Q: How can a small protein grip a site that mixes exposed backbone, hydrophobic side chains and polar loops? The target is a glycosyltransferase 2-like domain-containing protein from Chloroflexota.

Target: MGEAEAYNLALKQSRGQYILLLDSNNEVTGDIFTPLAKTLADKDIGITGSHGMTTEDLRHFEESATPQVDAIVGSCLAFRRALLRQVGLFDEQYRSSYYMDIDFNFAVRDAGFEVVVTPDLPLSQHAPQPDTSLSDSTRAEQQRLNKRNFYRFLEKWGSREDLLSDIDEDADEDNRDNEEDEDNEAE

Starting minibinder: MPKLNVYIIEGGKISKPISLEDALEKVIYKAKKKKGEKDPKYVLIDVTEETMEQALEIIRRLQ

A: It must pair backbone groups and bury nonpolar surface without stranding charges. The binder's second strand runs along target Q17 to L22, while its helices approach target F33. All structures and effects on binding here are computed, not measured.

Q: With that design as the baseline, what do binder replacements Y7L, Y42E, L44I and E49N do?

A: The calculation strongly disfavors them. No reliable pose emerges. Originally, binder Y7 touches target A10 and Q13, Y42 meets target Y7, L44 nestles among target A10, L11, I19 and L21, and E49 meets target Q17. Lost hydrophobic packing is a plausible cause, but no single replacement can be blamed.

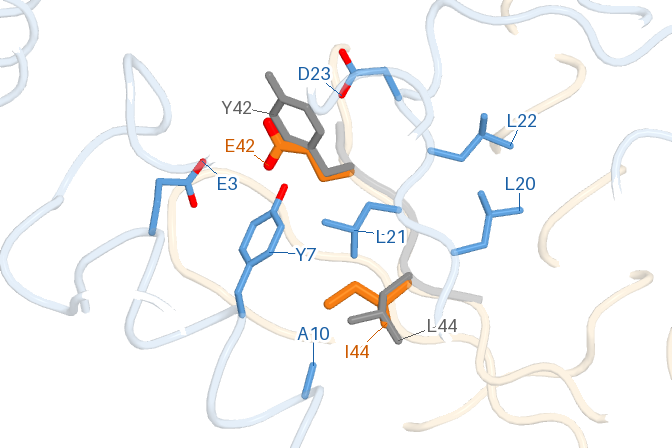
L44I and Y42E near target Y7, A10 and L21, with old side chains gray, new ones orange and target residues blue. In every panel, a dashed line is a polar contact in that particular model; a bond that most other predictions lack is treated as absent in the text.

Q: What about I14V with L56I?

A: The pair is superior by the score and becomes the baseline. Binder V14 still touches target L9 and A10, while I56 adds target F33 to its D31 contact. Binder Y29 gains a backbone hydrogen bond with target S24, though a salt bridge to target E27 disappears. Extra nonpolar cover on the phenyl ring may help.

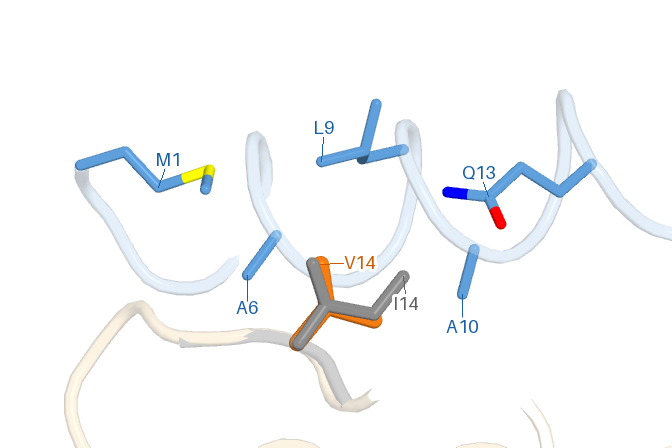
I14V near target A6, L9 and A10.

Q: And K13R with I59V?

A: The predicted effect is neutral, so neither is kept. Either positive side chain at binder position 13 only grazes target A6. The shorter V59 holds target V28 and G30 but loses F33, apparently tolerably in this pairing.

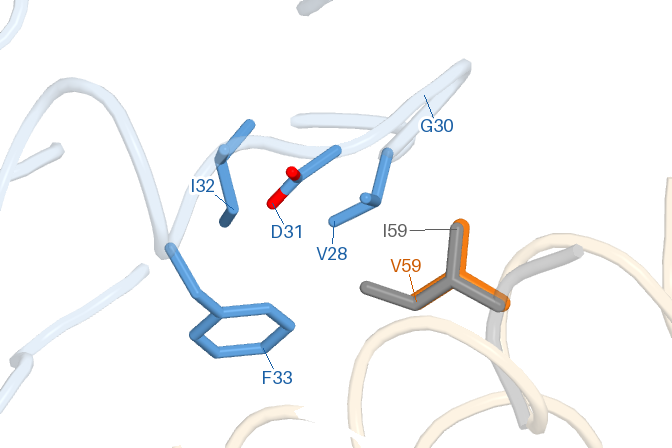
I59V near target V28, G30 and F33.

Q: How do K41H and V43M fare?

A: The modelled interaction gets weaker. Both binder positions keep their backbone hydrogen bonds, to target S24 and L22 respectively, and methionine even adds packing against L22. These contacts leave the decline unexplained.

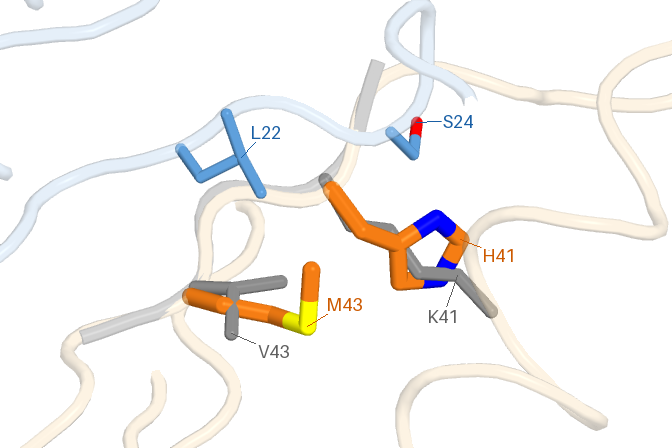
K41H and V43M beside target L22 and S24.

Q: What follows from L24I, A31I, K38Y and A55M?

A: This set is inferior by the score. Binder I31 reaches target S24, Y38 hydrogen-bonds to target N25, and M55 stays against target F33. However, I24 loses target V28, and binder Y29 loses its bond to S24. Those losses may outweigh the additions.

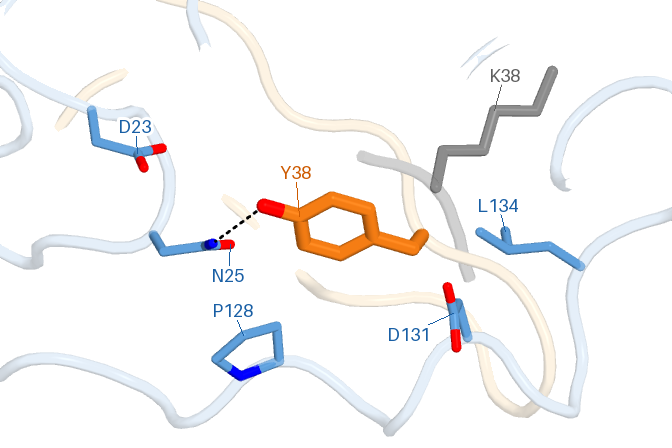
K38Y near target N25, P128 and D131.

Q: What happens with V43I and I59K?

A: The predicted effect is strongly negative. Binder I43 keeps its backbone bond to target L22, but K59 gives up isoleucine's packing against target V28, G30 and F33. A charged amine probably suits this nonpolar patch poorly, though I43 may contribute.

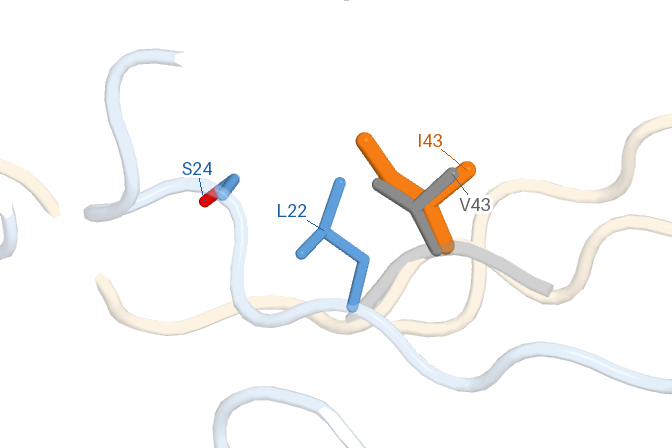
V43I beside target L22 and S24.

Q: How about G36S and I45R?

A: The variant is far inferior by the score. It has no dependable pose. Binder G36 has no lasting target contact, whereas I45 pairs with the backbone of target L20 and packs against L20 and F33. Burying arginine's charge there is the likelier problem.

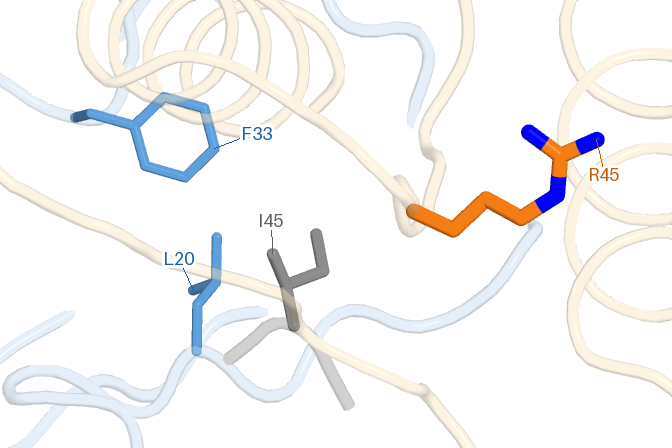
I45R laid onto the earlier pose, near target L20 and F33.

Q: And L20V with A31L?

A: The modelled interaction gets much weaker. Shortening binder L20 removes its contact with target F33, while L31 finds no stable partner. Binder L24 also leaves target V28, and Y29 loses its bond to target S24, suggesting a wider disturbance.

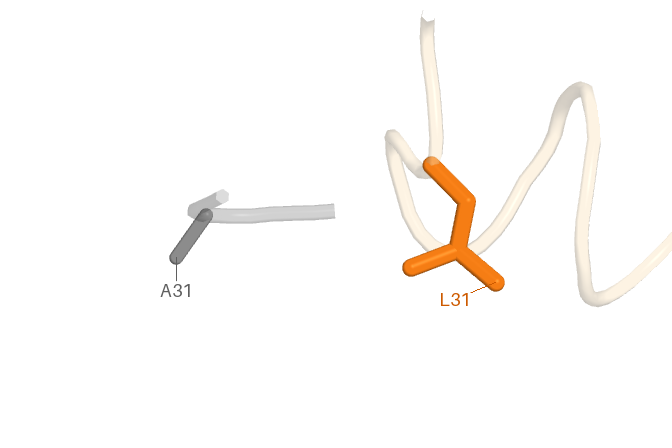
A31L with the old binder laid onto the new pose and no target residue close enough to draw.

Q: What do Y29F and A31M do?

A: The calculation disfavors them. Binder F29 retains target E27 but loses N25, H126 and the backbone bond with S24; M31 makes no lasting contact. That bond does not use tyrosine's hydroxyl, so the loop presumably sits differently.

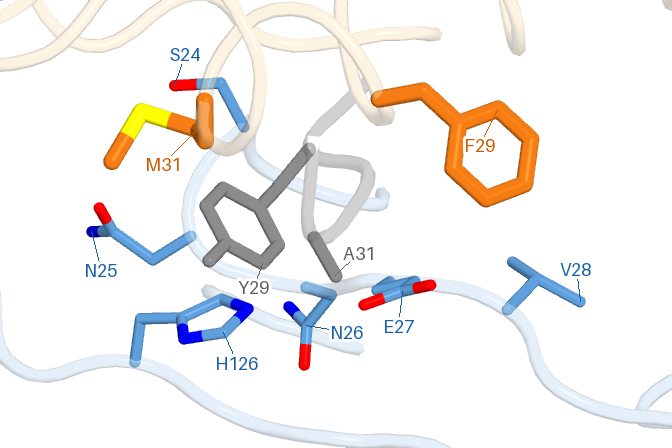
Y29F and A31M near target S24, N25, E27 and H126.

Q: What about E37D with D46P?

A: The predicted effect is positive, and both enter the baseline. Binder D37 gains a backbone hydrogen bond to target N25, where glutamate only brushed target Q129. P46 keeps target S14 but forfeits aspartate's bonds to the backbone of target R15 and G16. Binder Y7 and I9 gain contacts nearby, which may help compensate.

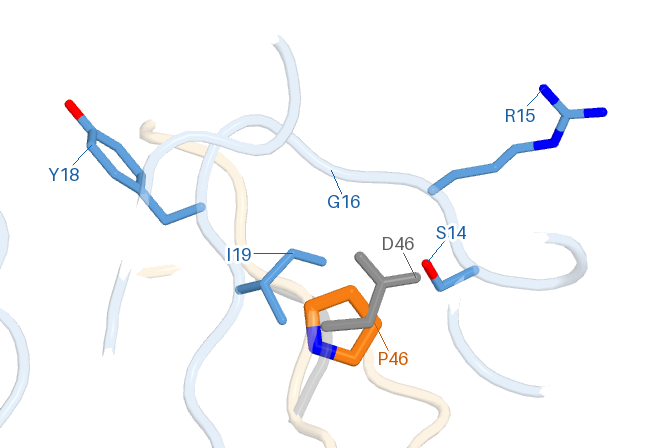
D46P near target S14, R15 and G16.

Q: How does Y29F fare alongside I45F?

A: The modelled interaction weakens. Binder Y29 hardly engages the target in this baseline, and F29 gains target V28. F45 keeps target L20 but trades F33 for L22, while binder I56 also loses F33. The bulkier ring may fit less well than isoleucine.

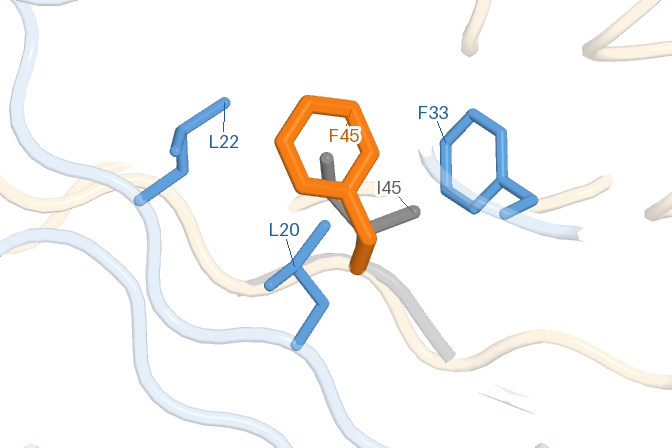
I45F near target L20, L22 and F33.

Q: And G11V with V14R?

A: They are heavily disfavored by the calculation. No trustworthy pose remains. Binder V14 sits against target A6, L9 and A10, an unlikely home for a long, charged arginine. G11 only skims target E3, but replacing glycine could also strain its loop.

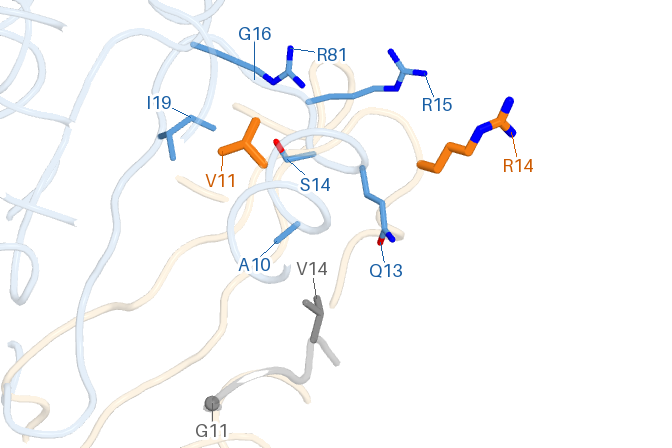
G11V and V14R laid onto the earlier pose, near target A10, Q13 and R15.

Q: What comes of D37I and L44S?

A: The pair is markedly inferior by the score. The pose moves, and binder I37 loses the bond to target N25. Small, polar S44 scarcely reaches the target, whereas leucine packs among target A10, L11, I19 and L21. Emptying that hydrophobic pocket is probably costly.

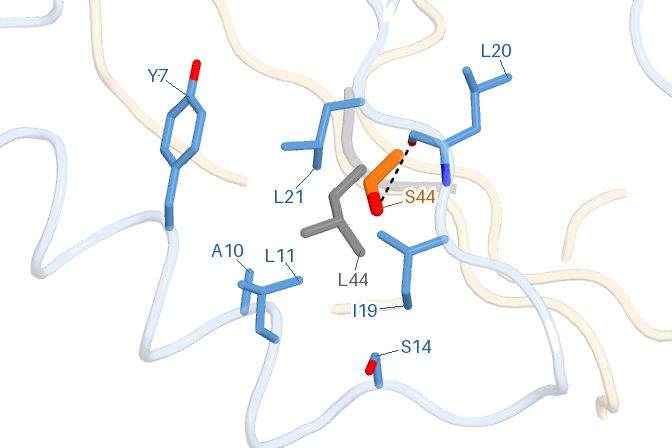
L44S near target A10, L11, I19 and L21.

Q: What about K3Y, P46D, V47L and M52I?

A: The calculation favors them, and all join the baseline. Binder Y3 gains packing against target R15, restored D46 again bonds to the backbone of target R15 and G16, and L47 adds packing against target Y18. I52 keeps target F33 but loses Y18 and A37. Since both changes at position 46 occur in favored sets, neither aspartate nor proline is shown to be preferable.

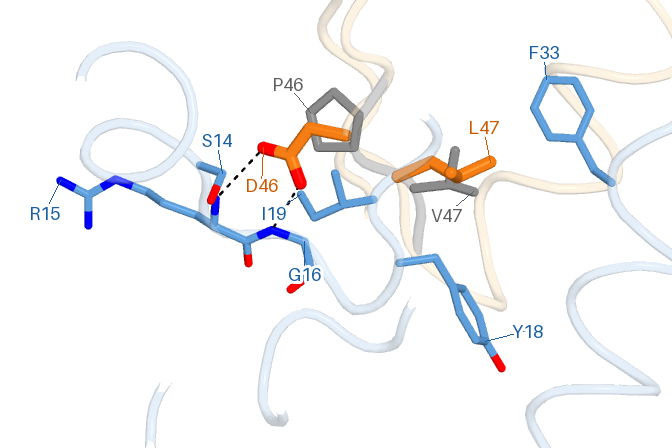
V47L and P46D near target R15, G16, Y18 and F33.

Q: How do L24N and D37E fare?

A: The predicted effect is negative. Binder E37 preserves aspartate's bonds to target S24 and N25, but polar N24 loses target V28. Binder L20 and I59 also lose target F33, so the replacement at 24 looks more suspect.

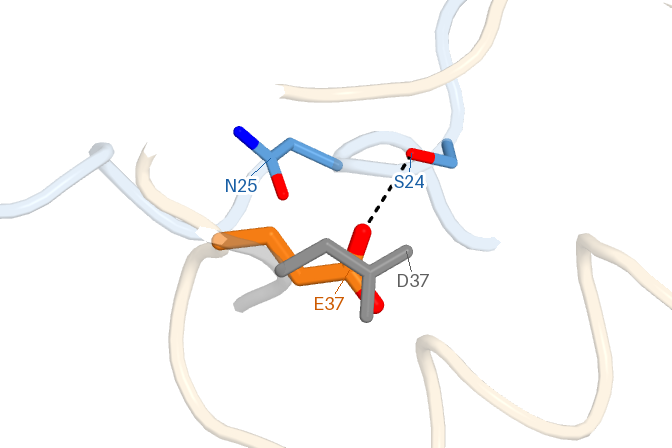
D37E beside target S24 and N25.

Q: And E49A with I56T?

A: The modelled interaction is essentially unchanged, and the baseline stands. Binder A49 keeps its backbone bond to target Q17 but loses glutamate's bond to Y18. T56 adds a hydrogen bond to target D31, and binder K32 forms a salt bridge with target E27, perhaps balancing that loss.

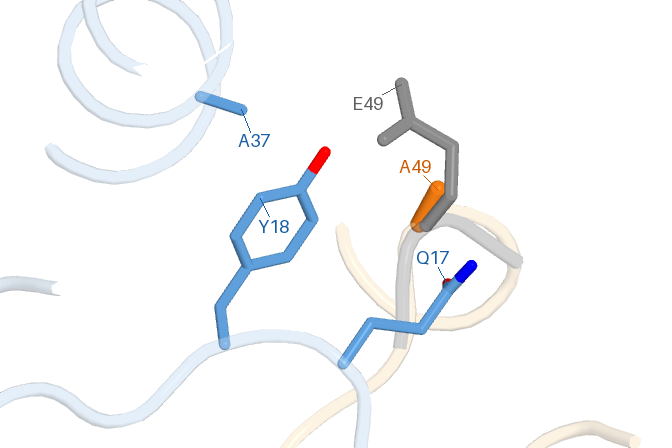
E49A near target Q17, Y18 and A37.

Q: Which design is best overall?

A: The one from trial 14, far superior to the start by the score, with a confidently predicted interface. It carries K3Y, I14V, E37D, V47L, M52I and L56I.

Final binder: MPYLNVYIIEGGKVSKPISLEDALEKVIYKAKKKKGDKDPKYVLIDLTEETIEQAIEIIRRLQ

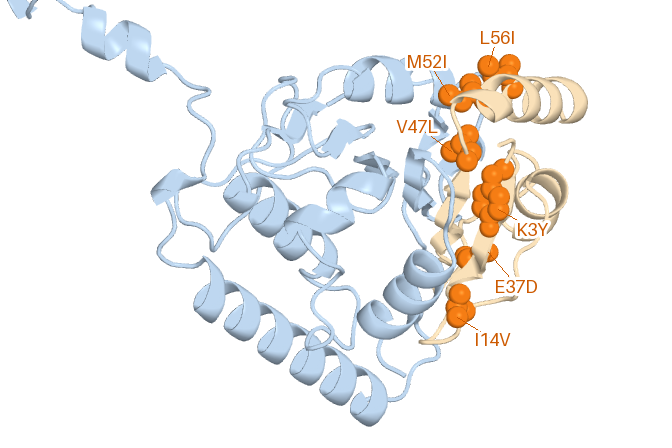
The final complex, with the target pale blue, the binder pale orange and side chains differing from the start as orange spheres.

Q: What does this target want from a binder?

A: The predictions favor backbone pairing from binder positions 41, 43, 45 and 47 along target Q17 to S24, supported by nonpolar side chains. Binder L44 fills the pocket by target L11, I19 and L21, and a compact hydrophobic residue at 14 covers target L9 and A10. Binder L20, I45, L47, I52, A55 and I59 surround target F33, while L24 and I59 cover target V28.

At the rim, favored designs have binder Y29 and D37 bonding to the target's S24 and N25 loop, while positions 13, 49 and 56 appear more forgiving. The calculations argue against charges at binder 14, 45 or 59, polar residues at 24 or 44, and shortening L20. Every trial combines replacements, so these preferences remain inferences.